Mutating a nanobody against a Bacillota SCP domain-containing protein

The target is an SCP domain-containing protein from Bacillota: MNRRKMAGLAAALMLMTFALIHTHAALRRVPEGMKTEQGEWTTKSKKDKEKDEESWQQEMLDSVNAARKKAGVAPLELDKKVGKAAQLRANECKQSYDHTRPNGKKSKTALDDAGVSYSWWGENINEKQKTVQSTMQSWMESKGHKANILNEKYTKVGFGRAKDESGSYYWVQMFAKTK

The starting nanobody, numbered sequentially like the target: QVQLQESGGGLVQAGGSLRLSCAASERTDDIYAMGWFRQGPGKEREFAAAIILSLGVTYYADSVKGRFTISRDNDKNTVYLQMNSLKPDDTAVYYCAAEEGGAGDWEDEEELYDYWGQGTQVTVSS

Backbone model:
């Protein structure tokens, strides 16, 4: 396949992000962002926001479990309550980017707040990354974050993401061995 | 509550070695990581080394890297700090600390450690 077809194939590979594929001489022929049927940009419906949330969470789970498979450890399962704790922590990280919560308590108490019964826990946090891929890469390049991702004692995982008023993202993974 | 007991401190000549031990009390199943901090004369307490107990992953301050080794005893919930090539600047009270939960790459943050030992003196003579 020549480079012209490779570029067209790469655009087809990105099918879920673009409505139309154009020639190479017009690399910017693809519109910036998505356009609604009304011709307006950026404002997303409730349904579109829910789909985006499912997509990035599944992407992150797949990345976590791919790393775990390579390391020979069992996959993690998304857990709604652990996810609730992770989302709470992501919102708190906008206020204070720290494993100590704004109320002065350990991040594990977010699992308590969400009603999780657990014997083991862990937390990874990250800020400013814009994609699941870059966030996961950053964590996997860090011994401590990687150790949490690969810890065989955990059975459940939950993810959170928050965006502050400046547009910066905060990302959370909460890990647990649930009882 | 976890209680930590350090031992193995003492007086040693420069270039010598010491091995510190920290024994955790019963109920260490909830301990994620253990570490060593030190406070020299007239100095602030600083991170030296830590280990994630379940995984054996280790962390070192730059000042001790290559000279100090942290390790664990899987059966007894004891960690060790092997200190080689000791220098007068290593003179300090060494504190064992333990963390209940996993906080990624934050093992050098003393605020995240829940339990602290009483400390053991290490004195390195010139």
């Amino acid at each position: 396949m020549n480079r012209r077809k490779m570029a067209g194939l790469a655009a087809a590979l990105m099918l879920m992000t673009f409505a139309l594929i154009h020639t190479h001489a017009a690399l910017r022929r693809v519109p910036e962002g998505m356009k609604t049927e009304q011709g307006e940009w950026t404002t997303k419906s409730k349904k579109d926001k829910e789909k985006d949330e499912e997509s990035w969470q599944q992407e992150m789970l797949d990345s976590v479990n791919a790393a775990r498979k390579k390391a020979g450890v069992a996959p993690l399962e998304l857990d709604k309550k652990v996810g609730k704790a992770a989302q709470l922590r992501a919102n708190e990280c906008k206020q204070s980017y720290d494993h100590t919560r704004p109320n002065g308590k350990k991040s594990k108490t977010a699992l308590d707040d969400a009603g999780v019964s657990y014997s083991w826990w862990g937390e990874n946090i990250n800020e400013k990354q814009k994609t699941v891929q870059s966030t996961m890469q950053s964590w996997m390049e860090s011994k401590g974050h990687k150790a949490n991702i690969l810890n065989e004692k955990y059975t459940k995982v939950g993810f959170g993401r928050a965006k502050d008023e400046s547009g910066s993202y905060y990302w959370v993974q909460m890990f647990a061995k649930t009882k | 509550q976890v209680q930590l007991q350090e031992s193995g401190g003492g007086l040693v000549q420069a270039g010598g070695s010491l091995r510190l031990s920290c024994a955790a009390s019963e109920r260490t199943d909830d301990i994620y990581a253990m570490g060593w901090f030190r406070q020299g004369p007239g100095k602030e307490r600083e991170f030296a080394a830590a280990i994630i107990l379940s995984l054996g992953v280790t962390y070192y301050a730059d000042s001790v890297k290559g000279r100090f080794t942290i390790s664990r005893d899987n059966d007894k919930n004891t960690v060790y700090l092997q200190m080689n090539s000791l220098k007068p600047d290593d003179t300090a009270v060494y504190y064992c600390a333990a963390e209940e939960g996993g906080a990624g790459d934050w093992e050098d943050e003393e605020e995240l450690y829940d339990y602290w030992g009483q400390g053991t003196q290490v004195t390195v003579s010139s």

Every structure and binding outcome here is predicted by computation, and none is measured.

1. We begin with Ser54Lys/Tyr59Phe/Leu112Ile/Tyr113Ala, spanning CDR2 and CDR3, and predicted binding is weaker. Neither the starting design nor the variant docks convincingly, so contacts cannot tell us why. The starting design remains the current lead.

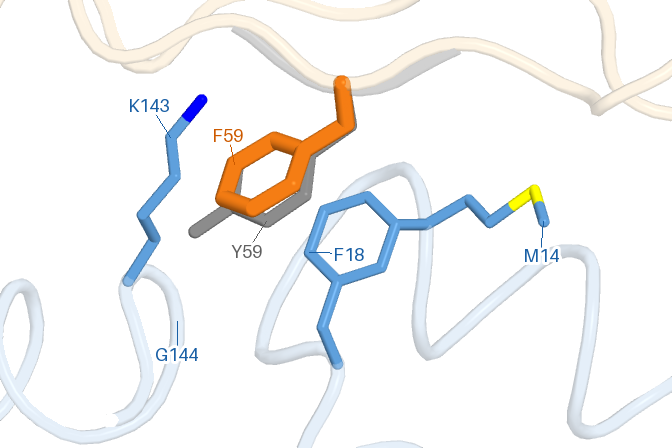
Tyr59Phe near target Met14, Phe18, Lys143 and Gly144, with the old binder laid onto the new pose, the old side chain gray, the new one orange and target residues blue. Each close-up shows one of several predicted models, with close polar atoms joined by dashes; the discussion ignores those that don't recur across predictions.

2. Tyr32Lys/Tyr59Thr/Glu100Val/Leu112Pro is predicted to diminish binding. It removes aromatic rings from CDR1 and CDR2 and a negative charge from CDR3, but with no reliable pose we cannot single out a cause.

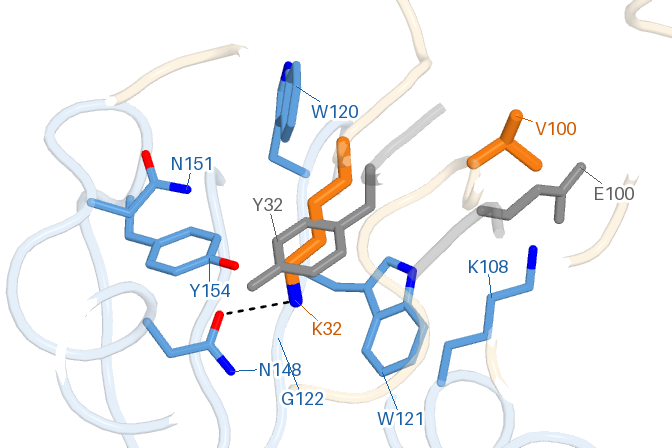
Tyr32Lys and Glu100Val near target Lys108, Trp120, Trp121 and Asn148.

3. With Gly102Ile/Asp105Asn, predicted binding is reduced. CDR3 trades a flexible glycine for a branched side chain and loses a charge, and the nanobody's placement stays uncertain.

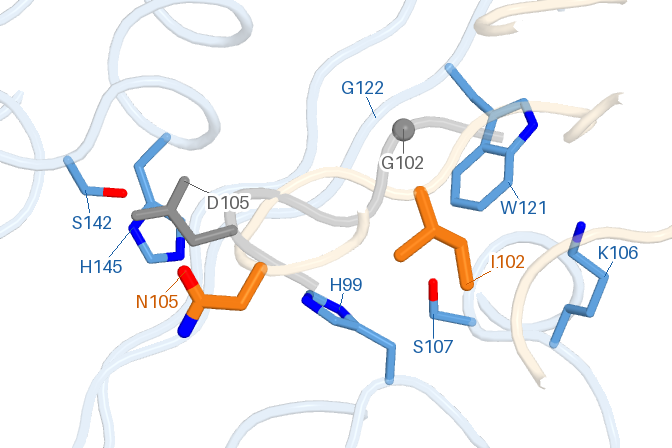
Gly102Ile and Asp105Asn near target His99, Trp121, Ser142 and His145.

4. Next comes Gly104Ser/Asp114Leu, also in CDR3, and predicted binding is weaker. Again a glycine and an aspartate go together, with no trustworthy interface to interpret.

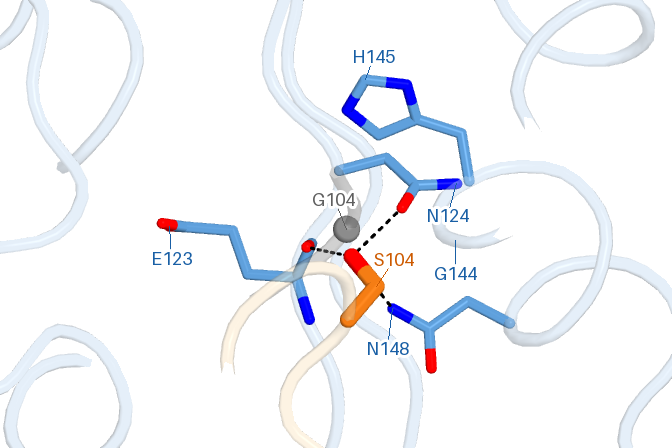
Gly104Ser near target Glu123, Gly144, His145 and Asn148.

5. Gly101Pro is predicted to diminish binding. Proline restricts the backbone, which may not suit CDR3, though no dependable pose supports that idea.

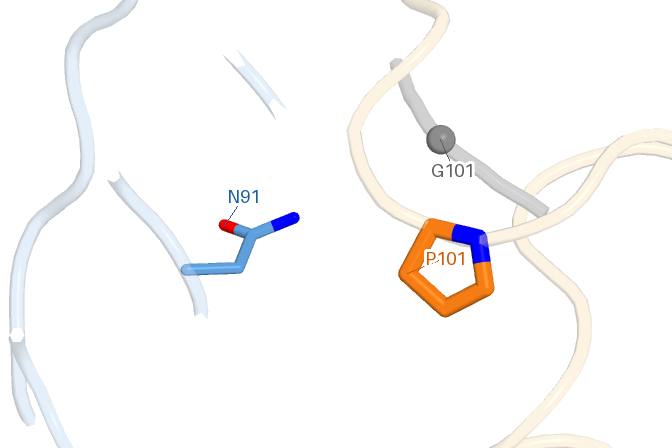
Gly101Pro near target Asn91, with the old binder laid onto the new pose.

6. For Ser54Ile in CDR2, predicted binding is improved. The model now settles on a pose, with the isoleucine resting against target Glu152 and Lys153. Charged residues have hydrocarbon stems, and isoleucine probably covers these better than a small, polar serine can. This variant becomes the current lead.

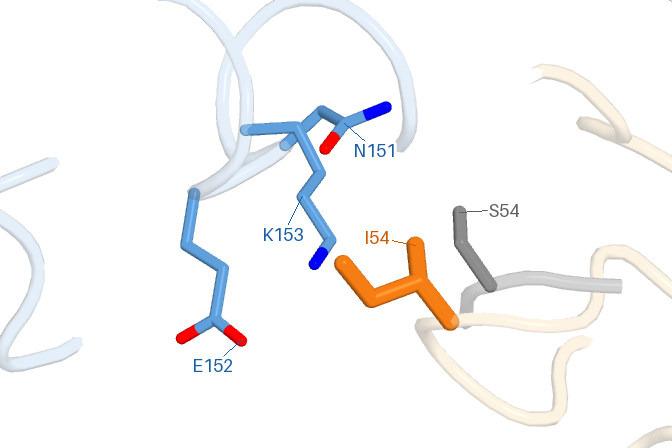
Ser54Ile beside target Asn151, Glu152 and Lys153.

7. Glu111Asp in CDR3 leaves predicted binding essentially unchanged. The glutamate has no lasting contact, while the aspartate's backbone hydrogen-bonds to target Lys106. Binder Asp105 and Leu112 pick up target Gly144 and His99 respectively, but binder Trp106 leaves target Arg4. These changes seem to cancel, and we keep Glu111.

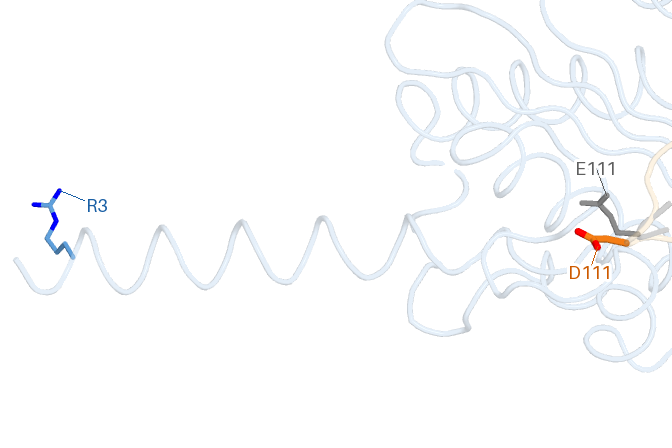
Glu111Asp near target Arg3.

8. Gly104Asn/Glu109Tyr makes predicted binding much weaker. In the current lead, the backbone of binder Gly104 hydrogen-bonds to target His145, while binder Glu109 only grazes target Asn2 and Arg3. The variant has no reliable pose. Crowding at the glycine is a plausible cause, but the two mutations cannot be separated.

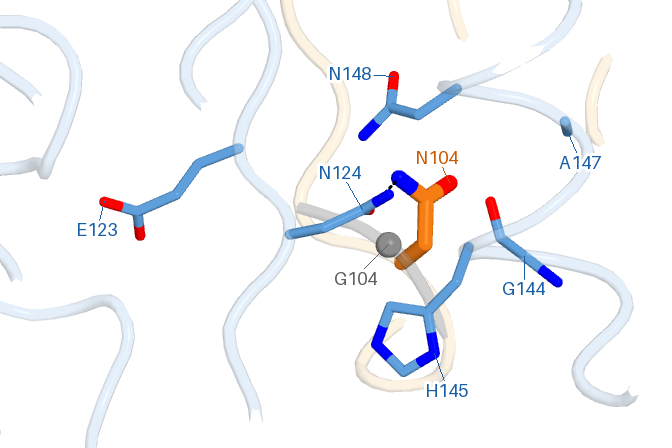
Gly104Asn near target Glu123, Gly144, His145 and Asn148.

9. With Asp105Asn alone, predicted binding is sharply reduced. The aspartate hydrogen-bonds to target Ser142 and lies against His145, and the variant no longer docks convincingly. Asparagine is similar in size and can also hydrogen-bond, so the contacts do not fully explain the drop. Perhaps this particular pose is sensitive to the change in charge.

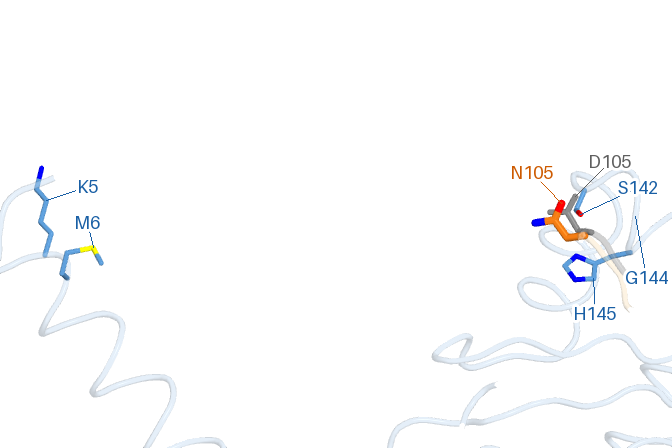
Asp105Asn near target Ser142, Gly144 and His145.

10. Ala103Leu in CDR3 is predicted to boost binding greatly. Alanine touches target His99 and hydrogen-bonds to it through the backbone. Leucine gives up that bond here but reaches both His99 and Trp121, probably burying more surface against their rings. Binder Gly104 gains a backbone-to-backbone hydrogen bond with target His145, while binder Trp106 releases target Arg4, Asp98 and His99. We carry Leu103 forward.

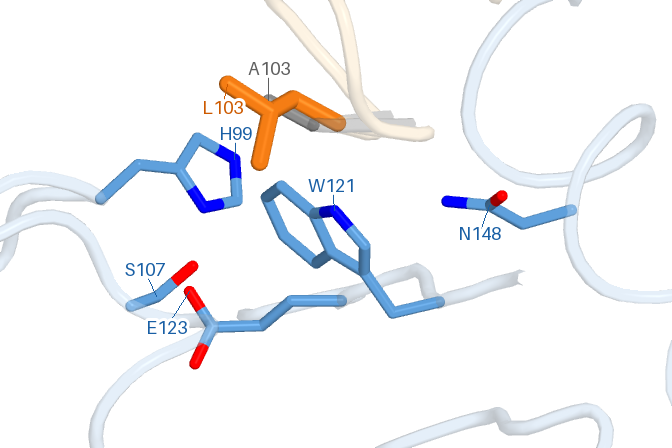
Ala103Leu beside target His99, Ser107 and Trp121.

11. After Trp106Ser, predicted binding is far weaker. The tryptophan has no steady partner, and the serine only brushes target Arg4 and His99, so local contacts do not explain this. The pose shifts, however. Despite new contacts elsewhere, binder Ile54, Thr58 and Gly104 lose their holds on target Lys153, Lys143 and His145 respectively, suggesting an indirect effect.

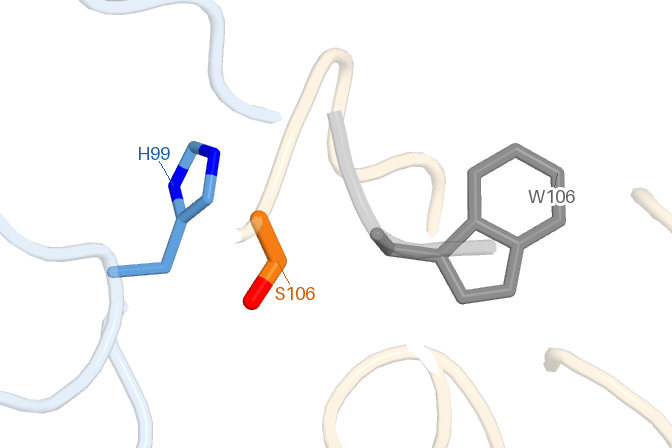
Trp106Ser near target His99.

12. Asp114Tyr in CDR3 is predicted to diminish binding substantially. The aspartate forms a salt bridge with target Lys106, whereas tyrosine merely leans on it. Binder Asp105 gains contact with target His145, but that apparently cannot replace the charge pair.

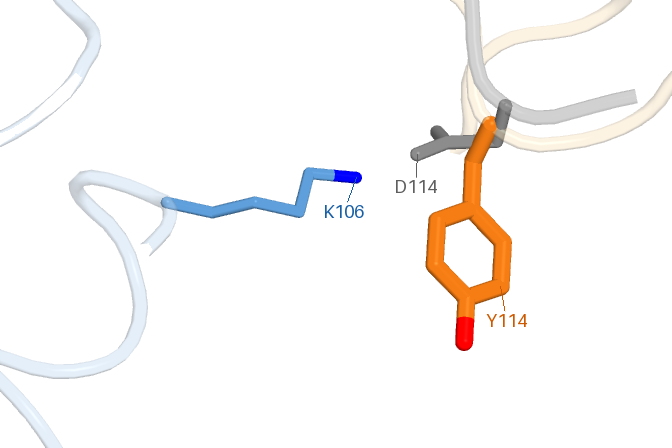
Asp114Tyr beside target Lys106.

13. Now take Ile31Val/Thr58Val/Glu100Asp/Gly104Ile, for which predicted binding is greatly reduced. In the current lead, binder Ile31 skims target Trp120, and the backbone of binder Thr58 bonds to target Lys143. Binder Glu100 forms salt bridges with target Lys106 and Lys108, and binder Gly104 pairs with the backbone of target Glu123 and His145. The variant has no dependable pose. Bulk at position 104 or a shorter acid at 100 could be responsible, but neither is isolated.

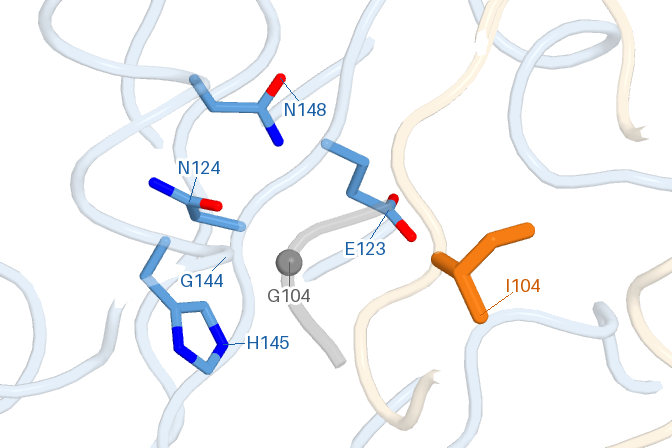
Gly104Ile near target Glu123, Gly144 and His145, with the variant laid onto the earlier design's pose.

14. With Asp30Ser/Tyr32Asn/Glu99Gln/Leu112Tyr, predicted binding is stronger. The two CDR1 positions touch the target only lightly before and after, and binder Gln99 gives up the glutamate's salt bridge to target Lys106. Where binder Leu112 grazes target Thr100, tyrosine hydrogen-bonds to Asp98 and Thr100 and rests on His99. A ring with a hydroxyl seems suited to that polar loop, though the credit belongs to the whole set. The pose also shifts: binder Ile52, Leu103 and Asp105 gain contacts with target Ala147, His99 and Ser142 respectively, while binder Gly104 loses its backbone pairing. All four mutations join the current lead.

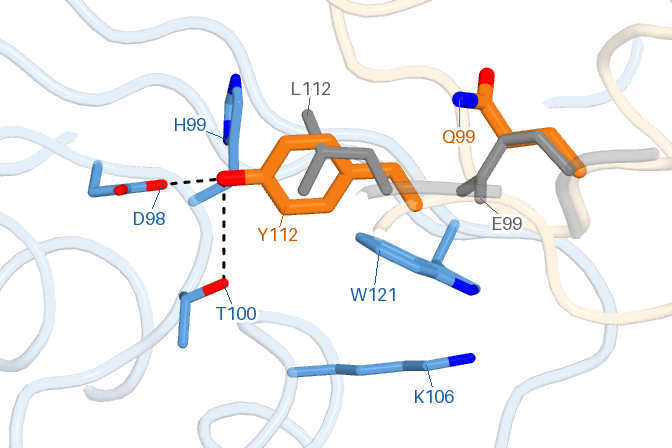
Leu112Tyr and Glu99Gln near target Asp98, His99, Thr100 and Lys106.

15. Trp106Gly/Glu109Arg is predicted to boost binding. Glycine surrenders the tryptophan's contact with target His99, but arginine forms a salt bridge with target Asp98, where the glutamate had no steady partner. Binder Glu111 also stops sitting close to that like-charged aspartate. Binder Tyr112 gains a bond to the backbone of target His99, while binder Asp105 loses those to target Ser142 and Gly144. Better charge matching is a likely explanation, though neither mutation is tested alone. We keep both.

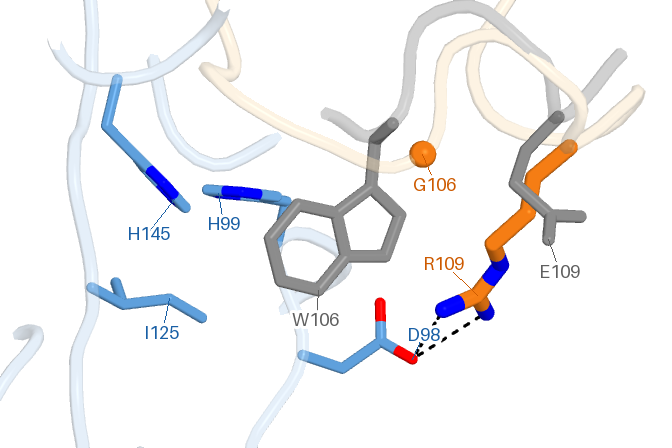
Trp106Gly and Glu109Arg near target Asp98, His99 and His145.

16. Predicted binding is weaker for Leu103Ser/Asp114Ala. Serine retains the backbone hydrogen bond and packing with target His99 but no longer reaches Trp121. Alanine hardly touches target Lys106, so that salt bridge goes too. Either loss could matter, and both agree with the earlier single mutations at these positions.

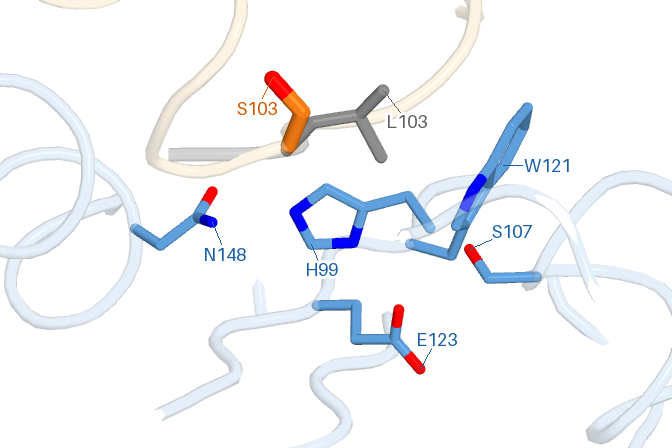
Leu103Ser beside target His99, Ser107 and Trp121.

17. Gly104Leu is predicted to diminish binding. In the current lead the glycine again pairs with the backbone of target His145, and leucine exchanges that bond for contact with target Gly144. A side chain here probably keeps the backbones apart, which fits the serine, asparagine and isoleucine variants too.

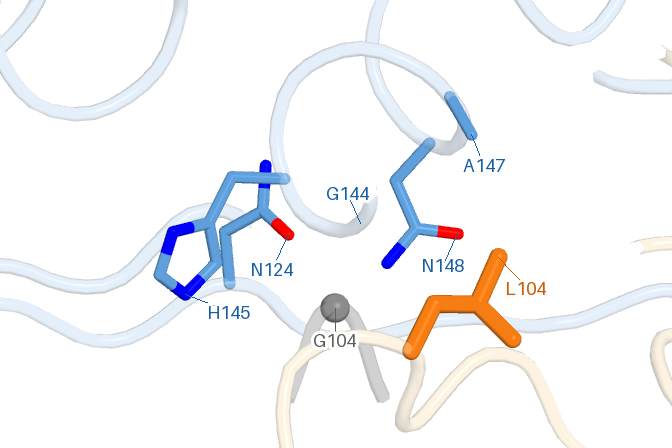
Gly104Leu beside target Gly144, His145, Ala147 and Asn148.

18. With Tyr59Phe/Asp105Ala/Tyr112Phe/Tyr113Ile, predicted binding is about the same. Binder Phe59 stays on target Lys143 but loses the bond to the Gly144 backbone. Binder Ala105 drops the hydrogen bonds to target His99 and His145, and binder Phe112 keeps only its packing on target His99. Position 113 has no steady contact either way, and binder Leu55 gains target Leu150. The packing may compensate, or these hydrogen bonds may add little over bonds to water. The current lead stands.

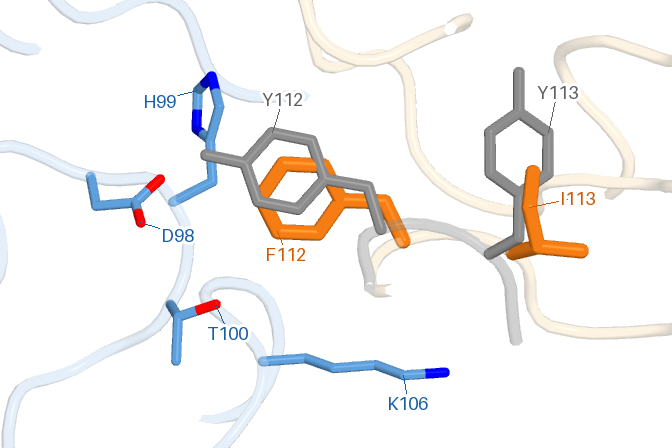
Tyr112Phe and Tyr113Ile near target Asp98, His99, Thr100 and Lys106.

The best design overall is variant 15, carrying Asp30Ser/Tyr32Asn/Ser54Ile/Glu99Gln/Ala103Leu/Trp106Gly/Glu109Arg/Leu112Tyr. Its interface is confidently modelled, and its predicted binding is far stronger than that of the starting design.

Its sequence is: QVQLQESGGGLVQAGGSLRLSCAASERTDSINAMGWFRQGPGKEREFAAAIILILGVTYYADSVKGRFTISRDNDKNTVYLQMNSLKPDDTAVYYCAAQEGGLGDGEDREEYYDYWGQGTQVTVSS

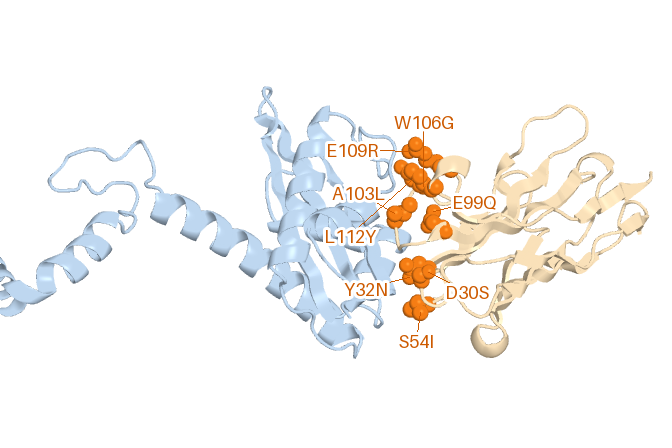
The whole final complex, with the target pale blue, the binder pale orange and side chains that differ from the start as orange spheres.

So what does this target want? The predictions favor a CDR3 that brings its backbone close. Binder Gly102 pairs with the target strands at Trp121 and Glu123 and bonds to Asn148, while binder Gly104 pairs with target His145. Between them, position 103 does best with a hydrophobic side chain long enough to span target His99 and Trp121, as leucine does.

Around that center, the predictions favor complementary charges: binder Asp114 for target Lys106, binder Glu100 for target Lys108 and binder Arg109 for target Asp98. CDR2 supplies hydrophobic contact, with Ile54 on target Asn151 and Lys153, Ile52 and Leu55 on target Ala147, and Val57 and Tyr59 on target Lys143. In CDR1, Asp29 and Asn32 meet target Trp120. Aromatic rings at binder positions 59 and 112 keep their packing, while their hydroxyls, and even Asp105, appear dispensable when changed together in the final design.

The predictions argue against any side chain at binder position 104, a small residue at 103 and loss of the acid at 114. They also call for care with Asp105Asn and Trp106Ser, each of which sharply reduces predicted binding in an earlier lead, although both positions accept other residues in later combinations.